# Shaping a helical minibinder against a Dolichocephalovirinae tail protein

The binder covers a mixed surface on a tail protein from unclassified Dolichocephalovirinae. The site runs from a loop near the start of the target chain, along a helical stretch, to strands that carry aromatic and aliphatic side chains. The binder, 90 residues long, lays its second and third helices across it.

Target sequence: MANTPILDIPQVSPNQNQKESTINTAVSILEQASNTALAITLTGDRTLTKAQFTRAFHLRFSGQPAAAVITLPATARFFAASNEGSANLTLRSSPTGASVVLAAGDRRLIISDGADVFLLTA

Starting binder: SRMEKDLEAFKAEYEKIKDLGDEDALVALFLKVLDKFDEHHAENQALLAKMAKKGDPKAVEKKAMEVHKMINEYTALMASIAAKVEKLNQ

Computed backbone of the complex, before any changes:
Amino acid sequence: MANTPILDIPQVSPNQNQKESTINTAVSILEQASNTALAITLTGDRTLTKAQFTRAFHLRFSGQPAAAVITLPATARFFAASNEGSANLTLRSSPTGASVVLAAGDRRLIISDGADVFLLTA
Amino acid sequence: SRMEKDLEAFKAEYEKIKDLGDEDALVALFLKVLDKFDEHHAENQALLAKMAKKGDPKAVEKKAMEVHKMINEYTALMASIAAKVEKLNQ
Repeated sequence: MANTPILDIPQVSPNQNQKESTINTAVSILEQASNTALAITLTGDRTLTKAQFTRAFHLRFSGQPAAAVITLPATARFFAASNEGSANLTLRSSPTGASVVLAAGDRRLIISDGADVFLLTA
Repeated sequence: SRMEKDLEAFKAEYEKIKDLGDEDALVALFLKVLDKFDEHHAENQALLAKMAKKGDPKAVEKKAMEVHKMINEYTALMASIAAKVEKLNQ
């Protein structure tokens, strides 16, 4: 059974036993994706896993010793990101797509369509 | 919106079955809600990306907040169904 395409939620199979466990996991992922924050400590450039990108709404970056590039999975979603470190972060999904730069202290709503990354708001 | 109308229909369906003790009906409703949520969510994300390219930031922000609200309301309904299923398995 394939997981859902955006949030990567495990789905109940037709003949599955103990369906309540899978259902509870689905709700947990939805709550995490829509309402939680994840702190991500950087040592330089970082490629996020799908779980890191989708198990929180607000990604809080810090620790980068210099300007760094954050590569997002090719998953379309909007989210919040904060640069709590001291150097610029560039968020992008594809190497040729549009990217967003977060200066130190920036907190922004961001949208990715899986290739291009934009600020959602001014 | 279609997403809101679908949610209203799912809530009505839930109210009819929520206290019947029928786990299969609850699981079936949960899966139906999740499937429709996935459809709407994908459409909304694509729309927001398109709107962001057009550069009307107040309209984009308003739509994003509406989408986020809908995510939370679908999640709350699914959580209610999941709690009922969990209760039946105790």

All structures and binding effects described here are computed estimates that experiments would have to confirm. Each candidate carries one or more binder mutations and is compared with the incumbent, the best design up to that point.

## 1. T75I

What happens when T75I replaces a threonine in helix 3 with isoleucine?

Result: Predicted binding is about the same, and the starting design stays the incumbent. Both side chains rest against target Leu30. Isoleucine is more hydrophobic but finds no additional partner, which suggests that threonine already serves this contact adequately.

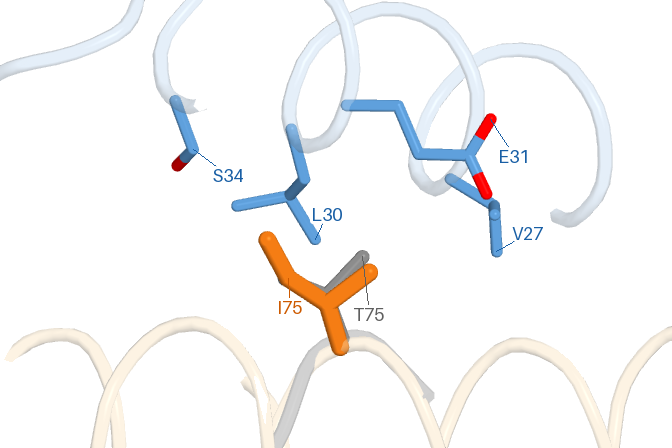
T75I is shown with the old side chain in gray, the new one in orange, and target Val27, Leu30, Glu31 and Ser34 in blue. These views use one predicted model apiece and draw its polar contacts as dashes; the text goes by what most predictions agree on, which may be fewer bonds.

## 2. A49R

How does A49R, which adds a positive charge to helix 2, affect binding?

Result: Predicted affinity hardly moves, so alanine stays. Binder Ala49 only grazes the target, whereas arginine lies against target Phe118 and forms salt bridges with Asp113 and Asp116. Binder Lys53 meanwhile loses its own bridge to target Asp116, so the gain and loss may cancel.

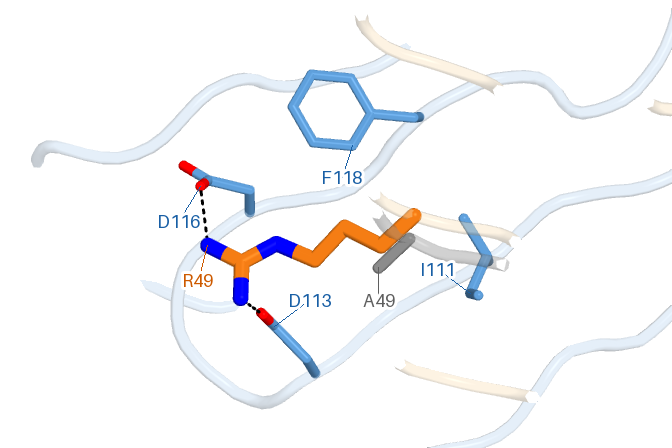
A49R appears with target Ile111, Asp113, Asp116 and Phe118.

## 3. A82W

What follows when A82W puts tryptophan into helix 3?

Result: Predicted binding is far weaker, and the candidate is dropped. Binder Ala82 sits just within reach of target Ile23, Asn24 and Val27. With tryptophan there is no reliable model of the complex, perhaps because the large ring cannot fit against the target helix.

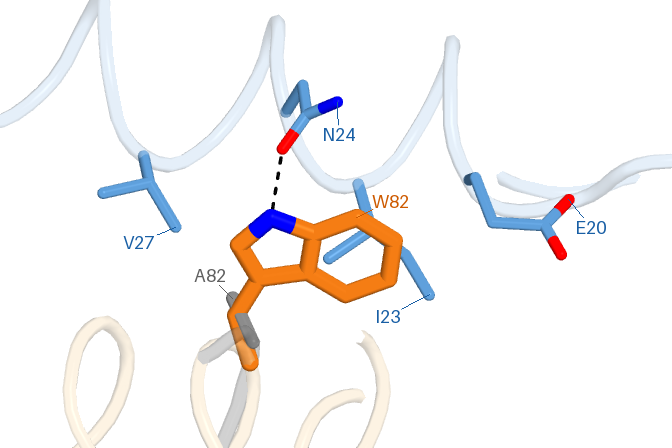
A82W is drawn beside target Glu20, Ile23, Asn24 and Val27.

## 4. E61R

Does reversing a charge in helix 3 with E61R matter?

Result: Predicted affinity is essentially unchanged, and the incumbent stands. Arginine loosens the contact that glutamate makes with target Thr121, while contacts appear elsewhere, including binder Ala64 with target Phe78. Neither side chain forms a salt bridge, which may explain the indifference to charge.

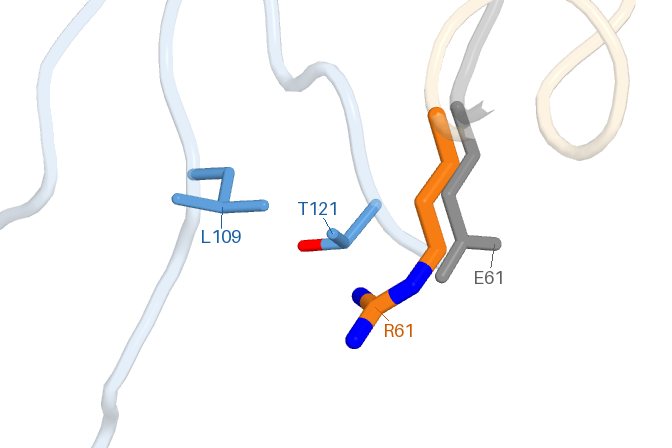
E61R is shown with target Leu109 and Thr121.

## 5. Q45N

What does shortening an amide side chain in helix 2 with Q45N do?

Result: Predicted affinity rises sharply, and this candidate becomes the incumbent. Glutamine hydrogen-bonds to the backbone of target Phe78. Asparagine bonds instead to the backbone of target Ala76, stays against Arg77 and reaches Ile111. Binder His41 also gains contact with target Leu7, and binder Ala52 with target Phe118. The shorter amide may let the helix settle closer while still satisfying a backbone polar group.

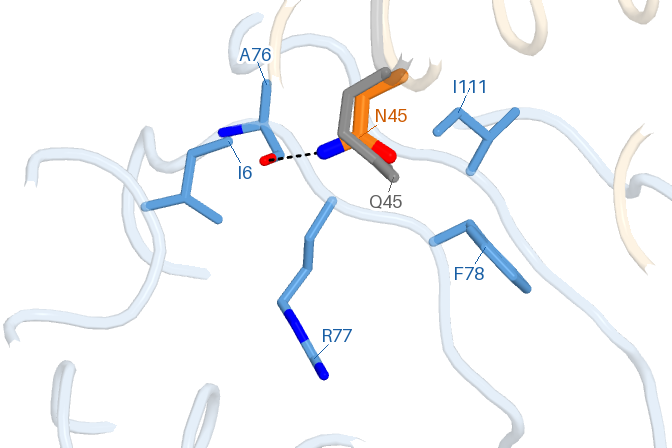
Q45N appears among target Ile6, Ala76, Arg77, Phe78 and Ile111.

## 6. A82E

How does A82E, placing glutamate in helix 3, fare?

Result: The mutation is predicted to impair binding and is not kept. Glutamate presses against target Ile23, Asn24 and Val27, which alanine only brushes. As with tryptophan, size may be the difficulty, here compounded by a charge beside hydrophobic side chains.

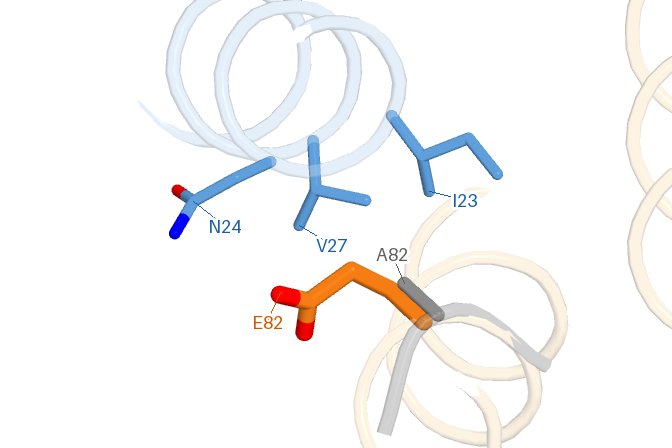
A82E is drawn with target Ile23, Asn24 and Val27.

## 7. F30W/V60W

What comes of F30W/V60W, which puts a tryptophan in each contacting helix?

Result: Predicted affinity falls steeply, so neither mutation is retained. At binder position 30, tryptophan keeps phenylalanine's contacts with target Ile23 and Ala26 but loses Val27. At position 60, it touches target Leu119 as well as Leu120. Either bulky ring could disturb the fit, and their effects cannot be separated.

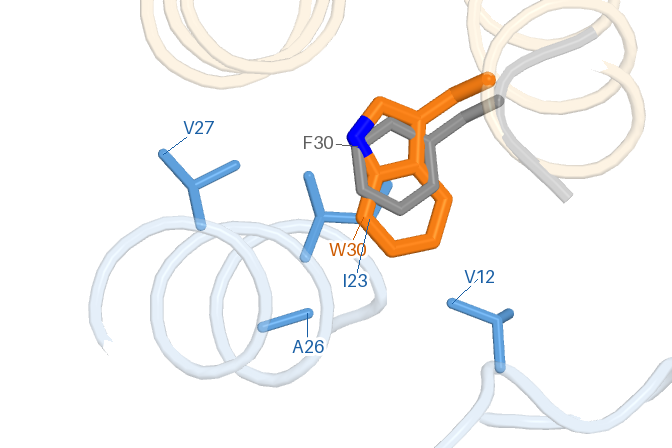
F30W is shown beside target Val12, Ile23, Ala26 and Val27.

## 8. V27I/I71F

What if V27I/I71F enlarges hydrophobic side chains in helices 2 and 3?

Result: Predicted binding stays level, and the pair is set aside. Binder Ile71 scarcely reaches the target, whereas phenylalanine meets target Leu7, Leu30, Ala33 and Ser34. However, binder residue 27 loses target Ile23, and binder His41 loses target Leu7. Packing seems to be redistributed with no net benefit.

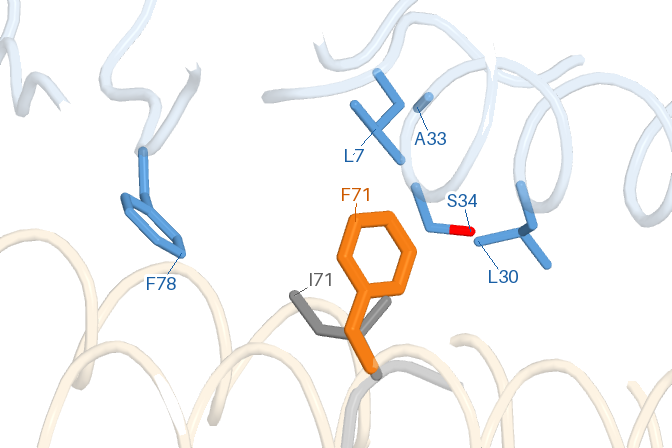
I71F appears with target Leu7, Leu30, Ala33, Ser34 and Phe78.

## 9. N45K

How does the design respond to N45K, a change to lysine in helix 2?

Result: This is predicted to impair binding severely, so asparagine remains. Binder Asn45 bonds to the backbone of target Ala76 and nestles beside Arg77 and Ile111. The lysine variant cannot be placed with confidence. Its length and a positive charge near target Arg77 are plausible causes.

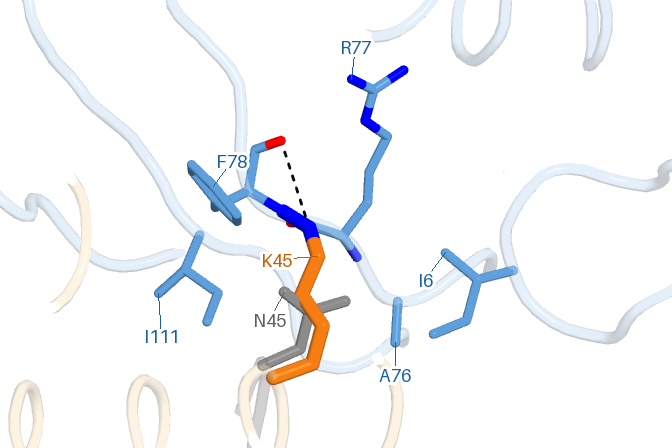
N45K is drawn among target Ile6, Ala76, Arg77, Phe78 and Ile111.

## 10. L34F

What is the effect of L34F, which brings an aromatic ring into helix 2?

Result: Predicted binding is weaker, and the incumbent holds. Phenylalanine keeps leucine's contacts with target Thr4 and Ile9 and adds Gln11. The contacts alone do not explain the decline, though a flat, rigid ring may suit this loop less well.

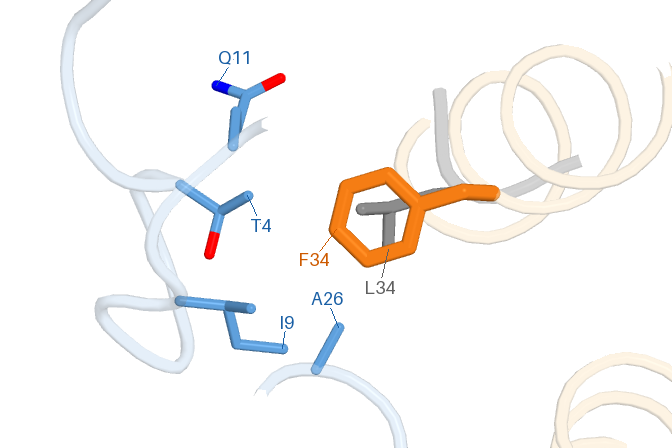
L34F is shown with target Thr4, Ile9, Gln11 and Ala26.

## 11. L34I

And what of L34I, which changes the shape of that side chain but not its size?

Result: Predicted affinity falls, so leucine is kept. Isoleucine, which branches nearer the backbone, holds target Ile9 but loses Thr4. Together with the phenylalanine variant, this suggests that leucine's shape matters here as well as its hydrophobicity.

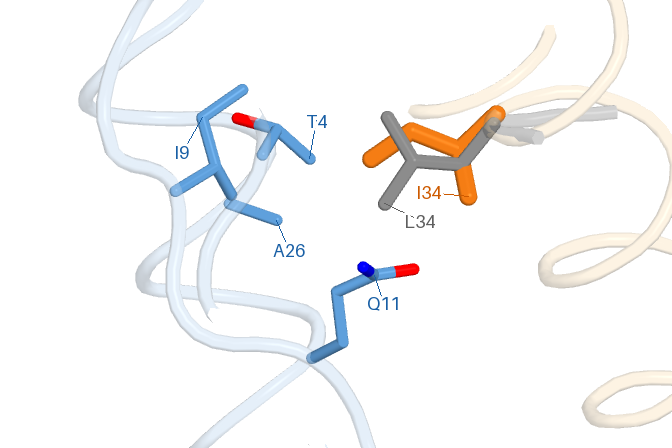
L34I appears beside target Thr4, Ile9, Gln11 and Ala26.

## 12. F30I/A82L

How does F30I/A82L fare, shrinking a side chain in helix 2 and enlarging one in helix 3?

Result: Predicted binding is much weaker, and both mutations are discarded. Binder Ile30 keeps target Ile23 but gives up Ala26 and Val27, while binder Leu82 presses on target Ile23, Asn24 and Val27. Binder residues 34, 41 and 45 also lose contacts. Lost aromatic packing and crowding at position 82 could both contribute.

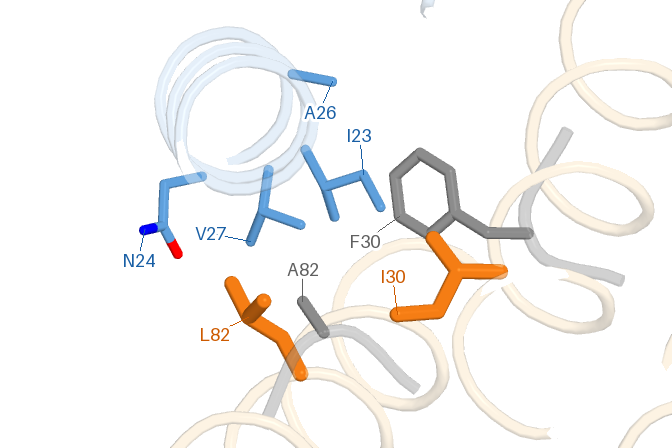
F30I/A82L is drawn with target Ile23, Asn24, Ala26 and Val27.

## 13. L48R

What happens when L48R exchanges a helix 2 leucine for arginine?

Result: Predicted affinity falls a long way, and leucine stays. Binder Leu48 occupies a hydrophobic patch formed by target Phe78, Ile111 and Leu120. Arginine yields no dependable bound structure, probably because burying a charge among these side chains is costly.

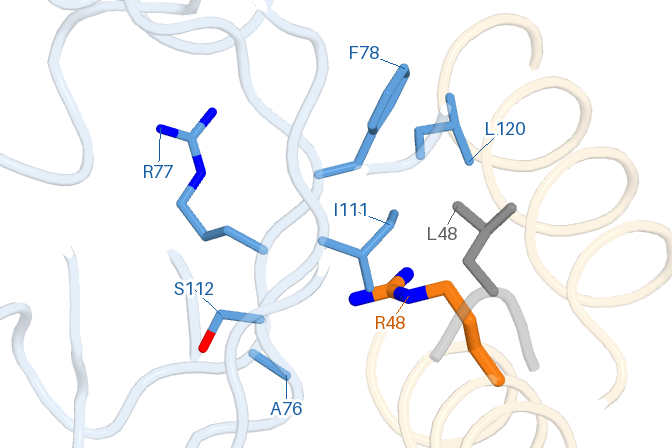
L48R is shown with nearby target residues, including Arg77, Phe78, Ile111 and Leu120.

## 14. N72T

Does N72T, swapping one polar residue for another in helix 3, make a difference?

Result: The swap is predicted to impair binding and is left behind. Binder Asn72 hydrogen-bonds to target Ser34 and Asn35, whereas threonine makes no lasting contact. Its hydroxyl probably cannot reach as far as the amide. Binder His68 also loses its packing against target Phe78.

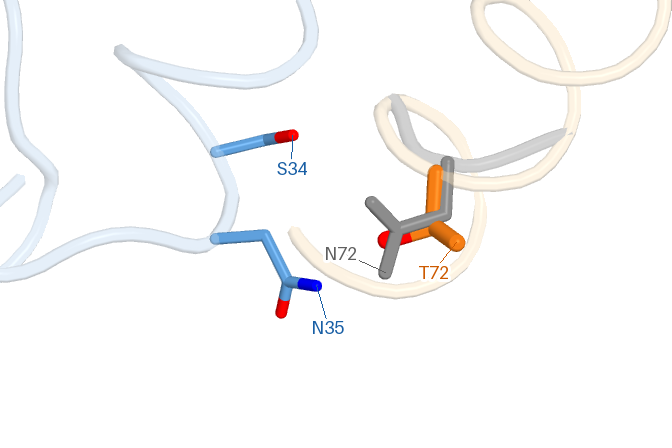
N72T appears with target Ser34 and Asn35.

## 15. H41Y

What does H41Y, replacing histidine with tyrosine in helix 2, bring?

Result: Predicted binding is much stronger, and H41Y joins Q45N in the incumbent. Tyrosine preserves the packing against target Ile6 and Leu7 and adds a hydrogen bond to Arg77. Binder Asn45 gains a bond to the backbone of target Phe78, a residue that binder Ile71 now rests against. Tyrosine seems to suit this mixed site by offering both a ring for packing and a hydroxyl for bonding.

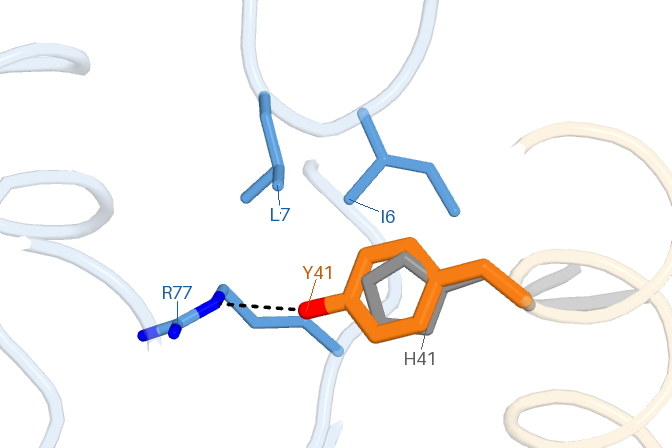
H41Y is drawn beside target Ile6, Leu7 and Arg77.

## 16. E86Y

How does E86Y, a change to tyrosine near the end of helix 3, turn out?

Result: Predicted affinity falls, and glutamate is retained. Binder Glu86 hydrogen-bonds to target Asn24, while tyrosine merely skims target Glu20 and Asn24. Binder Thr75 also loses contact with target Glu31. The ring apparently offers too little packing to repay these losses.

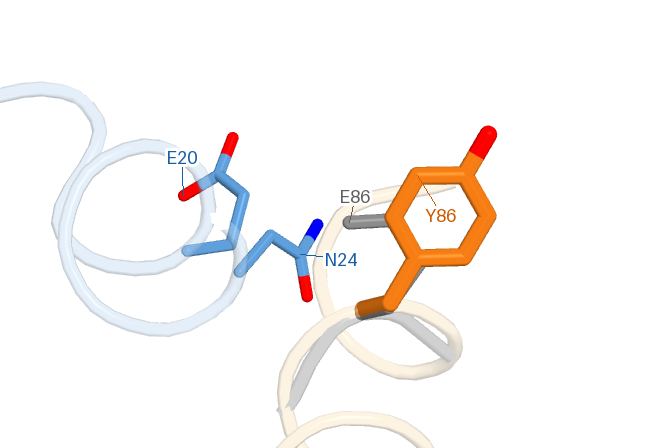
E86Y is shown with target Glu20 and Asn24.

## 17. Y41R/A49S

What follows from Y41R/A49S, both in helix 2?

Result: Predicted binding is weaker, leaving the incumbent in place. Arginine still touches target Ile6 and Leu7 but lacks tyrosine's hydrogen bond to Arg77. Serine makes only glancing contacts where alanine rests against target Asp113, and binder Asn45 loses packing with target Ala76 and Arg77. Losing tyrosine is a plausible cause, although serine's share is unknown.

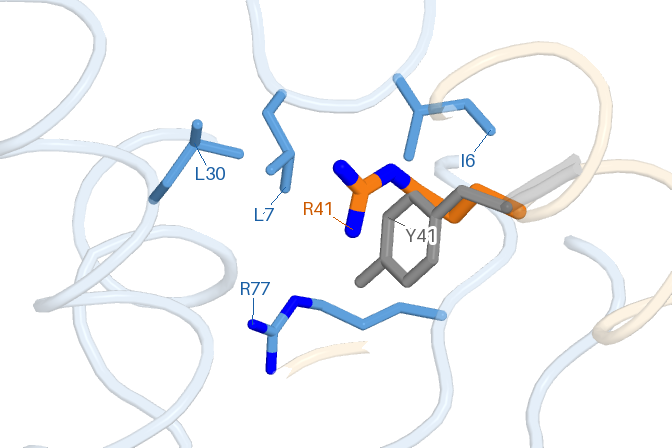
Y41R appears with target Ile6, Leu7, Leu30 and Arg77.

## 18. L31Q/V60N

What if L31Q/V60N replaces hydrophobic side chains in helices 2 and 3 with amides?

Result: The pair is predicted to improve binding, and both mutations enter the incumbent. Binder Gln31 trades leucine's contact with target Val12 for a hydrogen bond to target Gln11. Binder Asn60 keeps valine's packing against target Leu120 and also bonds to its backbone. Elsewhere, binder Val27 picks up target Val12, while binder Glu86 loses its bond to target Asn24. Amides may suit the polar groups of these target loops, but neither mutation can be credited alone.

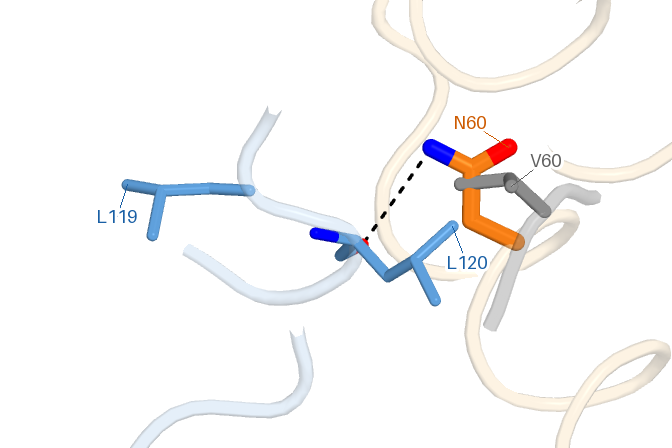
V60N is drawn beside target Leu119 and Leu120.

## Which design ranks highest?

The best design carries L31Q/H41Y/Q45N/V60N. Its predicted binding is far stronger than that of the start, and its interface is modelled with confidence.

Final binder: SRMEKDLEAFKAEYEKIKDLGDEDALVALFQKVLDKFDEHYAENNALLAKMAKKGDPKANEKKAMEVHKMINEYTALMASIAAKVEKLNQ

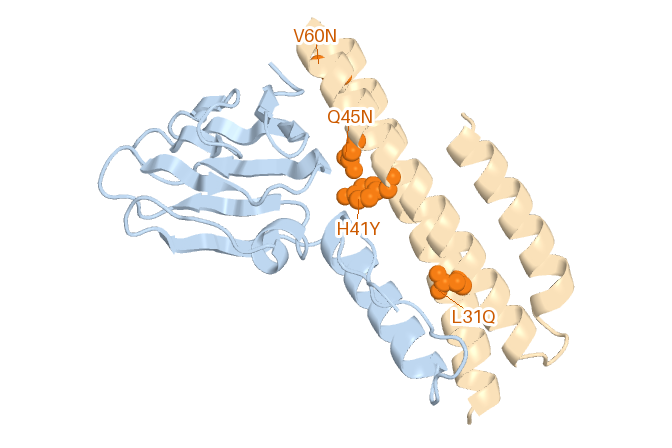
The whole final complex shows the target in pale blue, the binder in pale orange, and side chains that differ from the start as orange spheres.

## What does this target want from a binder?

The predictions favor closely fitted hydrophobic packing: binder Phe30 against target Ile23, Ala26 and Val27, binder Leu34 against target Ile9, and binder Leu48 among target Phe78, Ile111 and Leu120.

Alongside that packing, they favor neutral hydrogen-bonding side chains of suitable reach. The clearest cases are binder Asn45 at the target backbone around Ala76 and Phe78, binder Tyr41 at target Arg77, and binder Asn72 at target Ser34 and Asn35. Binder Gln31 and Asn60 are supported only as a pair, and glutamate is preferred to tyrosine at position 86.

The predictions argue against enlarging binder Ala82, reshaping Leu34, or placing a long, positively charged side chain at position 45 or 48. Replacing binder Phe30 also looks risky, though it is tested only alongside other mutations. Extra contacts, as seen at binder positions 49 and 71, do not by themselves mean higher predicted affinity, so each should be weighed against what it displaces.